Engineer: The target is a bacterial cold-shock protein: MAERVTGSVKWFNREKGYGFIAREGGDDVFVHYSAIEGAGFRNLNEGEEVEFTVESSPKGPQAANVVRLNPNGGGRGFGY

The starting minibinder is: DEEESYESIEEFVKEQIDRIAESYREDYEEMDDESIAELLLGFLDSESLKKLKRLFKNFSQARFIAYNELSEFSNPEVAELFIKKVLQ

This is the structural model for those sequences.
């Protein structure tokens, strides 16, 4: 199975539905809203911690299977 | 002043794609994707194309923004071809 990476949302444009995630030791990773898993809103907040798979592409690394670690209060990885 | 920030890259790329969008016509979709991409290059001046080429070569952010913005009014195949042609 693909390895999971943790990162922090650098920015996310809610109207356009895309943004970028910062991670340790690598280039920023593109995220499109369709890659966000879970019920409810398919958007991200600046500074939010996420877990995701990195996929390579000619355009650069992009996130797949993005799970928000904080917004439902269930994750232990992030607190504001 | 060669440094690029997320805001600078996003702003410039979106500005160029918006200019293309303002000139984009639905009847272009009767053309094949290669021809559409070539036509879209013609809407930008040479200095803008040189900067886009540099940004596309060096920053995935530029490539992803252009792809997503172009795909909104045209299609993903044209967007990919446009980026490829700018890089040529």
């Amino acid at each position: 199975m693909a390895e999971r990476v943790t990162g922090s949302v650098k920015w996310f444009n809610r109207e356009k539905g895309y943004g970028f995630i910062a991670r340790e030791g690598g280039d920023d990773v593109f995220v499109h809203y369709s890659a966000i898993e879970g019920a409810g809103f398919r958007n991200l907040n600046e500074g939010e911690e996420v877990e995701f798979t990195v996929e390579s592409s000619p355009k650069g690394p992009q996130a797949a299977n993005v799970v928000r670690l904080n917004p439902n209060g269930g994750g232990r990885g992030f607190g504001y | 002043d060669e440094e690029e920030s997320y805001e600078s890259i996003e702003e410039f790329v979106k500005e160029q794609i918006d200019r293309i969008a303002e000139s984009y016509r639905e009847d272009y979709e009767e053309m094949d994707d290669e021809s559409i991409a070539e036509l879209l290059l013609g809407f930008l001046d040479s200095e803008s194309l040189k900067k886009l080429k540099r940004l596309f070569k060096n920053f995935s952010q530029a490539r992803f923004i252009a792809y997503n913005e172009l795909s909104e009014f045209s299609n993903p195949e044209v967007a990919e071809l446009f980026i490829k042609k700018v890089l040529q």

Analyst: All structures and binding outcomes here are computed, not measured.

Engineer: Binder N68, in helix 5, rests against target Y18 and F30, while E80, in helix 6, forms a salt bridge with target K59. Does N68M/E80D make the binder less effective?

Analyst: No, it is predicted to be far more effective and becomes the best design so far. M68 keeps both aromatic contacts and reaches target H32. D80 keeps the bridge, though binder E69 stops leaning on target K16. Flexible, nonpolar methionine probably suits those rings better than a short amide.

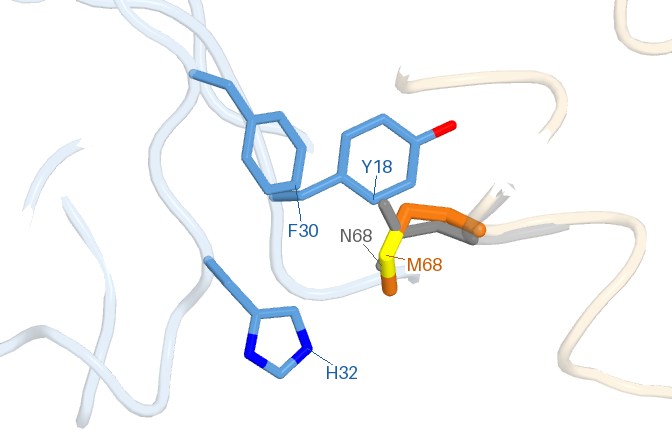
N68M beside target Y18, F30 and H32, with the old side chain gray, the new one orange and target residues blue. The close-ups each come from a single predicted structure, whose polar contacts are dashed; the discussion ignores those that don't recur across predictions.

Engineer: In helix 5, binder S60 grazes target F20, D28, K59 and G60, and Q61 lies against F20. Say we add S60E/Q61S. Gain, loss or no real change?

Analyst: A large predicted loss. E60 contacts target G60 and P61 but sits near the negative D27, so repulsion is a plausible cause. S61 still meets F20, with less side chain to offer.

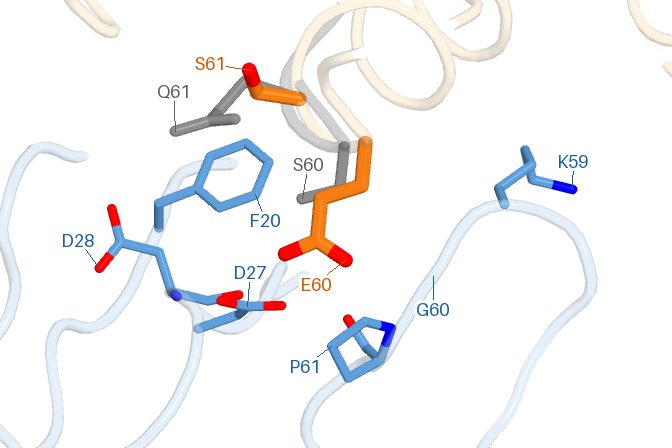
S60E/Q61S with target F20, D27, D28 and K59 to P61.

Engineer: Binder F64, also in helix 5, nestles among target F20, F30 and K59 through Q62, and M68 covers Y18, F30 and H32. Does F64I/M68V hold on as well?

Analyst: No, it is predicted to hold on far less well, with no reliable bound arrangement. Both replacements are smaller and branch near the backbone, which may leave the aromatic surface poorly covered.

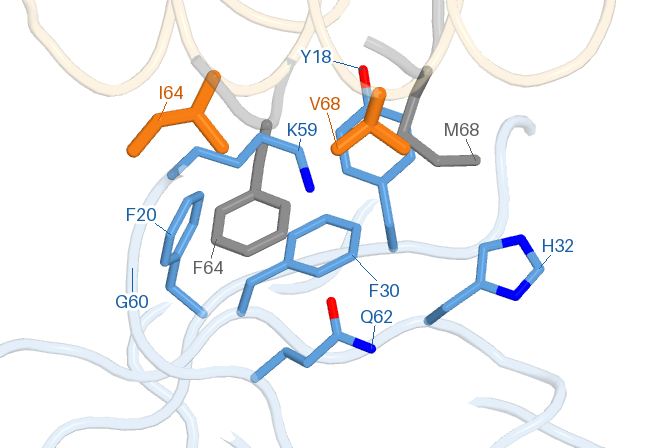
F64I/M68V with target Y18, F20, F30, H32 and K59.

Engineer: Binder S5, in a loop, has no lasting target contact, and D80 pairs with target K59. Is S5E/D80E likely to hurt?

Analyst: No, predicted binding stays about the same, so we keep S5 and D80. E5 makes no stable contact and E80 retains the bridge, although binder Y6 loses some contact with target K10 and D28. Either acid seems adequate at 80, which points to M68 as the source of the earlier gain.

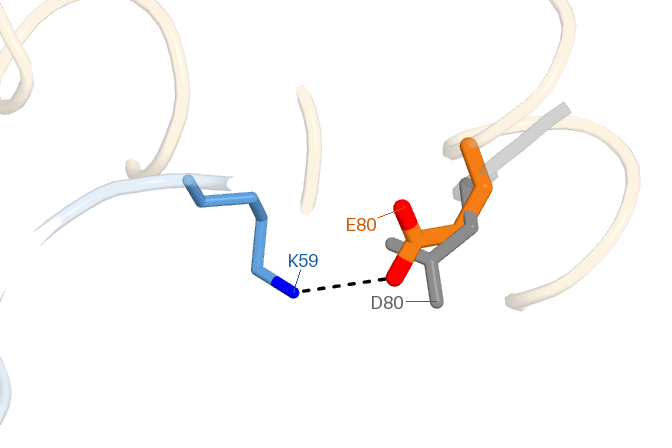
D80E beside target K59.

Engineer: Binder E10, in helix 1, touches target W11. R63, in helix 5, lies along target K59 and hydrogen-bonds to its backbone. I only have budget for improvements. Does E10D/R63Y qualify?

Analyst: It doesn't; predicted binding drops sharply. D10 gains a salt bridge to target K10 and a hydrogen bond to W11. Y63 still touches K59, but the backbone bond is gone, and binder F64 loses target P61 and Q62. Arginine may help seat F64 against that loop.

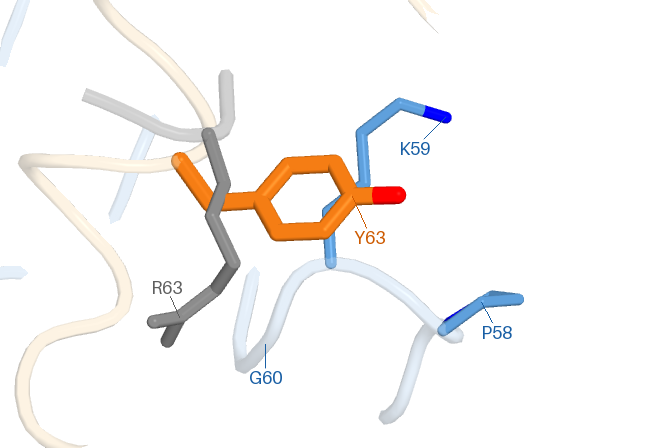
R63Y with target P58, K59 and G60.

Engineer: Binder Y6, in helix 1, contacts target K10, W11 and D28, hydrogen-bonding to K10 and D28. Binder E10 also meets W11. Does Y6F/E10L make the binder less effective?

Analyst: Yes, less effective in the prediction. Neither new residue keeps a consistent target contact. This charged edge of the site probably favors side chains with polar groups.

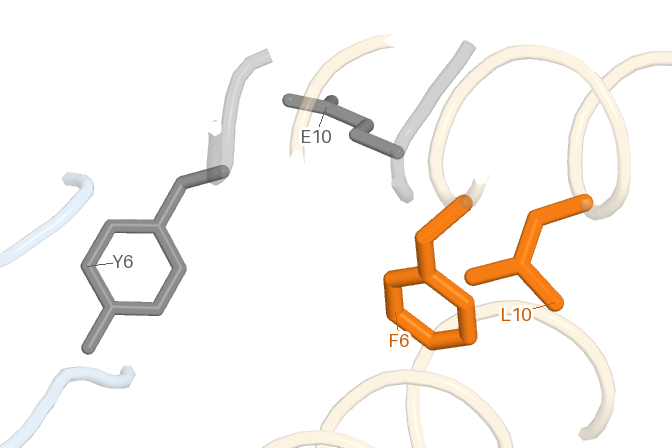
Y6F/E10L, with the old binder laid onto the new pose and no target residue close enough to draw.

Engineer: Binder S60 only brushes the target, while E72, in helix 5, bridges to target K16. With S60P/E72A, gain, loss or no real change?

Analyst: A predicted loss. A72 cannot make the bridge, P60 merely skims target D27 and K59, and binder Y6 loses some contacts. The missing charge could be responsible, as could proline's constraint on the backbone.

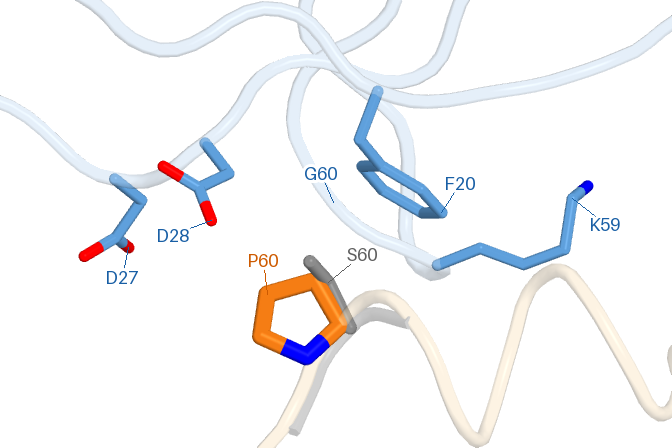
S60P with target F20, D27, D28, K59 and G60.

Engineer: Binder I83, in helix 6, just reaches target K59. If we change it along with E72, the partner of target K16, does E72N/I83T hold on as well?

Analyst: No, it is expected to hold on less well. Neither replacement engages the target steadily. Losing the K16 bridge is the shared feature of these two mutants, though neither isolates it.

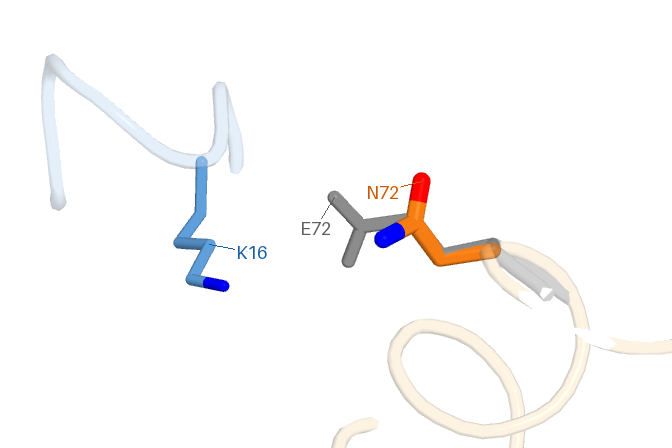
E72N beside target K16.

Engineer: Binder Q61 and F64 both touch target F20, and F64 also spans F30 and K59 through Q62. Is Q61V/F64L likely to hurt?

Analyst: Yes, the predicted damage is large, and the binder's placement becomes uncertain. Leucine is nonpolar but may lack the broad, flat face this pocket suits. Valine at 61 could contribute too.

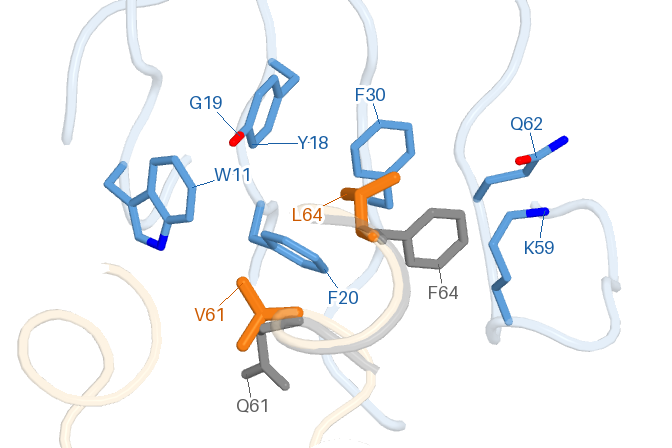
Q61V/F64L laid onto the earlier design's pose, with target W11, Y18, F20, F30 and K59.

Engineer: Binder A62, in helix 5, has no regular target contact, whereas M68 touches target Y18, F30 and H32. Does A62L/M68N earn a place in my budget?

Analyst: It doesn't; computed binding falls steeply, with no dependable docking. Restoring asparagine probably surrenders methionine's advantage. The starting design docks with N68, however, so the bulkier L62 may also disturb the binder.

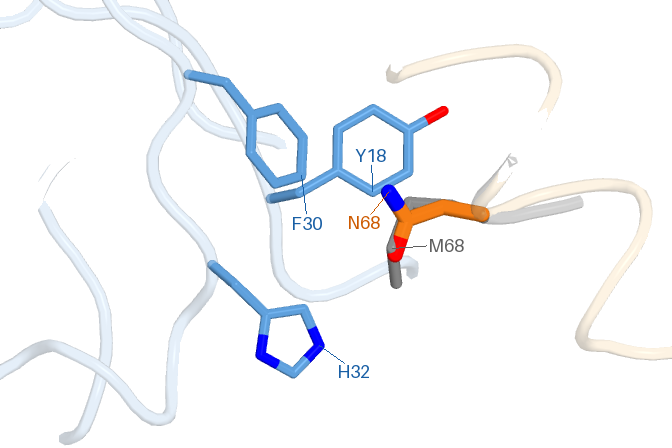
M68N with target Y18, F30 and H32.

Engineer: Binder E10 leans on target W11, and D80 pairs with target K59. Does E10V/D80P make the binder less effective?

Analyst: Yes, far less effective by prediction, and no binding position is trustworthy. Proline removes the acid and may distort helix 6, while valine is a poor helix former. Their effects can't be separated.

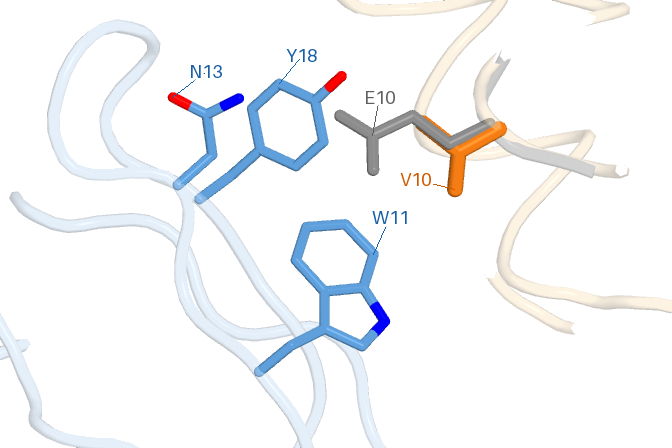
E10V laid onto the earlier design's pose, with target W11, N13 and Y18.

Engineer: In helix 1, binder Y6 contacts target K10, W11 and D28, while K14 grazes target N13 and Y18. Say we make Y6D/K14Y. Gain, loss or no real change?

Analyst: A predicted gain, making this the best design so far. D6 forms a salt bridge with target K10, despite the like charge of D28 nearby. Y14 lies against target K16 and hydrogen-bonds to Y18. Binder E10 adds a hydrogen bond to W11, and binder E69 leans on K16 again. Either mutation could be helping, through charge pairing or wider coverage.

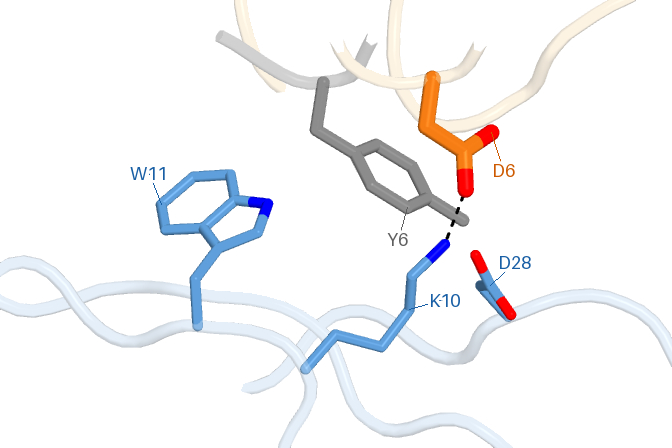
Y6D with target K10, W11 and D28.

Engineer: Binder D6 now pairs with target K10, near D28, and Y67, in helix 5, rests on target K59. Does D6R/Y67W hold on as well?

Analyst: No, the modelled hold is weaker. R6 loses the bridge and only brushes target W11, and binder E10 loses its W11 contacts. W67 still meets K59, so reversing the charge near target K10 is the likelier cause.

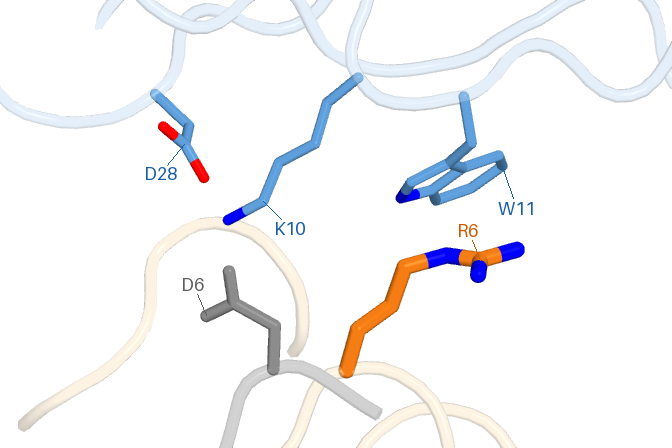
D6R with target K10, W11 and D28.

Engineer: Binder D1, in a loop, has no stable target contact, while E10 touches and hydrogen-bonds to target W11. Is D1S/E10R likely to hurt?

Analyst: No, it is predicted to help, and becomes the best design so far. S1 stays out of the interface. R10 lies against W11 without the hydrogen bond, and binder Q61 now rests on W11 too. Arginine's long, positively charged side chain may suit the tryptophan ring, although D1S could contribute indirectly.

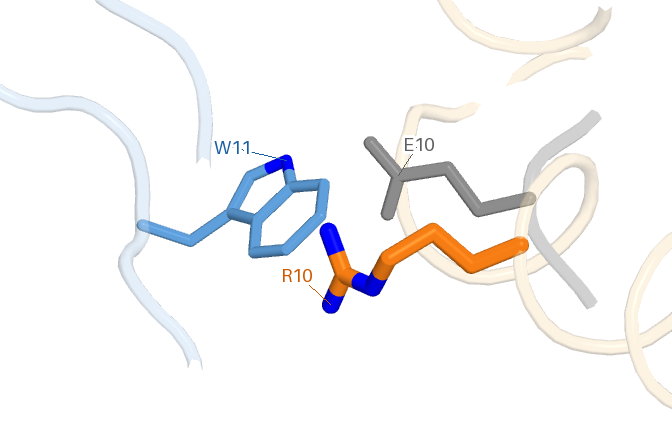
E10R beside target W11.

Engineer: Binder S60 skims target F20, D28 and K59 through P61, and R63 bonds to the K59 backbone. Does S60Q/R63F qualify as an improvement?

Analyst: It doesn't; predicted binding goes down a long way. Q60 meets F20, and F63 touches K59 without the bond. Binder Q61 stops resting on target W11, and F64 loses target P61. As with Y63, an aromatic ring seems a poor substitute for arginine, though Q60 may share the blame.

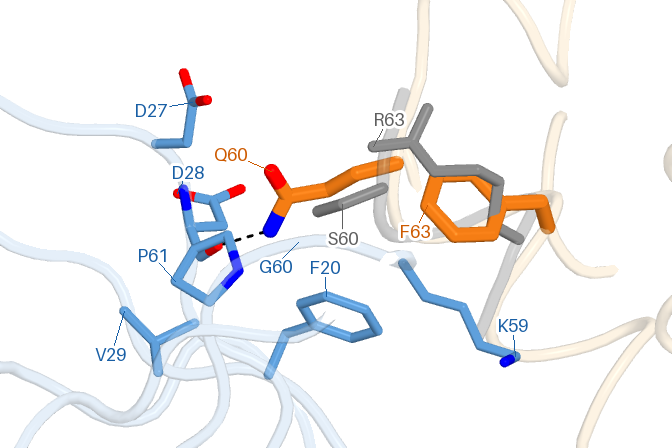
S60Q/R63F with target F20, D27 to V29 and K59 to P61.

Engineer: Binder Q61 touches target W11 and F20 and hydrogen-bonds to W11. F64 fills the pocket between target F20, F30 and K59 through Q62. Does Q61L/F64L make the binder less effective?

Analyst: Yes, it is predicted to be much less effective, with no convincing bound structure. Leucine cannot make glutamine's hydrogen bond, and L64 again probably underfills the pocket.

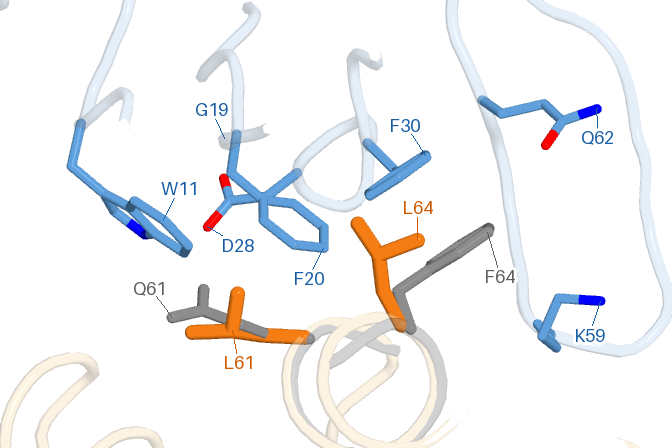
Q61L/F64L laid onto the earlier design's pose, with target W11, F20, F30, K59 and Q62.

Engineer: At those same two positions, what about Q61T/F64K: gain, loss or no real change?

Analyst: A large predicted loss, again without a reliable placement. Lysine would put a charge among the target's phenylalanines and near K59, and threonine may be too short to reach W11.

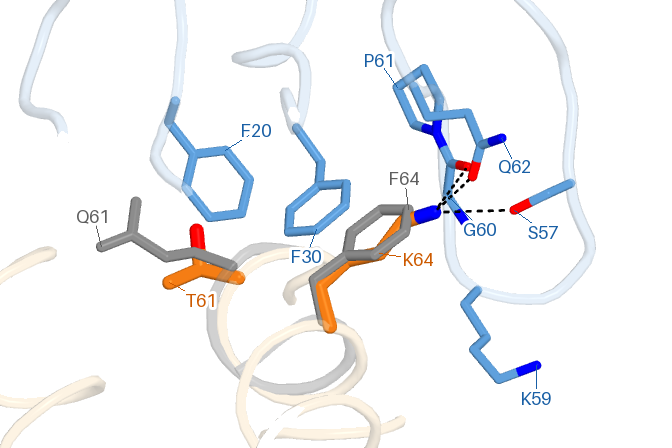
Q61T/F64K with target F20, F30, S57 and K59 to Q62.

Engineer: Which design is best overall?

Analyst: The one carrying D1S/Y6D/E10R/K14Y/N68M/E80D, predicted to bind far better than the start, with a confidently modelled interface: SEEESDESIREFVYEQIDRIAESYREDYEEMDDESIAELLLGFLDSESLKKLKRLFKNFSQARFIAYMELSEFSNPEVADLFIKKVLQ

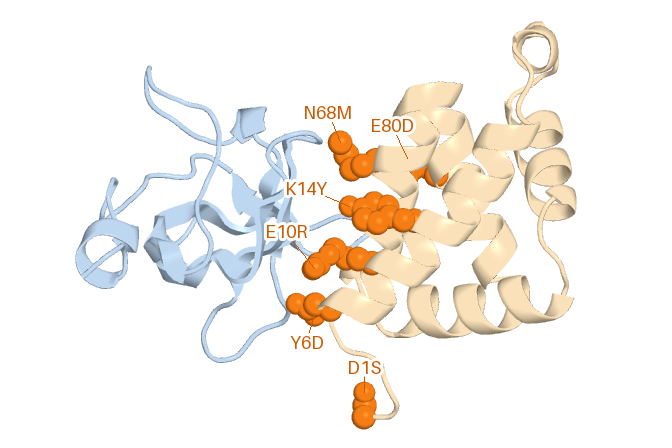
The final complex, with the target pale blue, the binder pale orange and side chains that differ from the start as orange spheres.

Engineer: What does this target want from a binder?

Analyst: The predictions favor covering its aromatic strands with helix 5: phenylalanine at binder 64 against target F20 and F30, methionine at 68 across Y18, F30 and H32, and I65 on W11 and Y18. Binder Q61 and R63 supply hydrogen bonds to target W11 and the K59 backbone, with Y67 alongside K59. From helix 1, R10 covers target W11, and Y14 meets K16 and Y18.

Around that core, they favor acids facing the target's lysines: binder D6 for K10, E69 for K16, and aspartate or glutamate at 80 for K59. Binder E72 seems worth keeping, although its bridge is not among the final contacts.

They disfavor replacing binder F64, shortening M68, putting aromatics at 63 or arginine at 6, moving away from serine at 60, and introducing proline into these helices. Since the mutations all come in pairs, these single-position preferences remain inferences.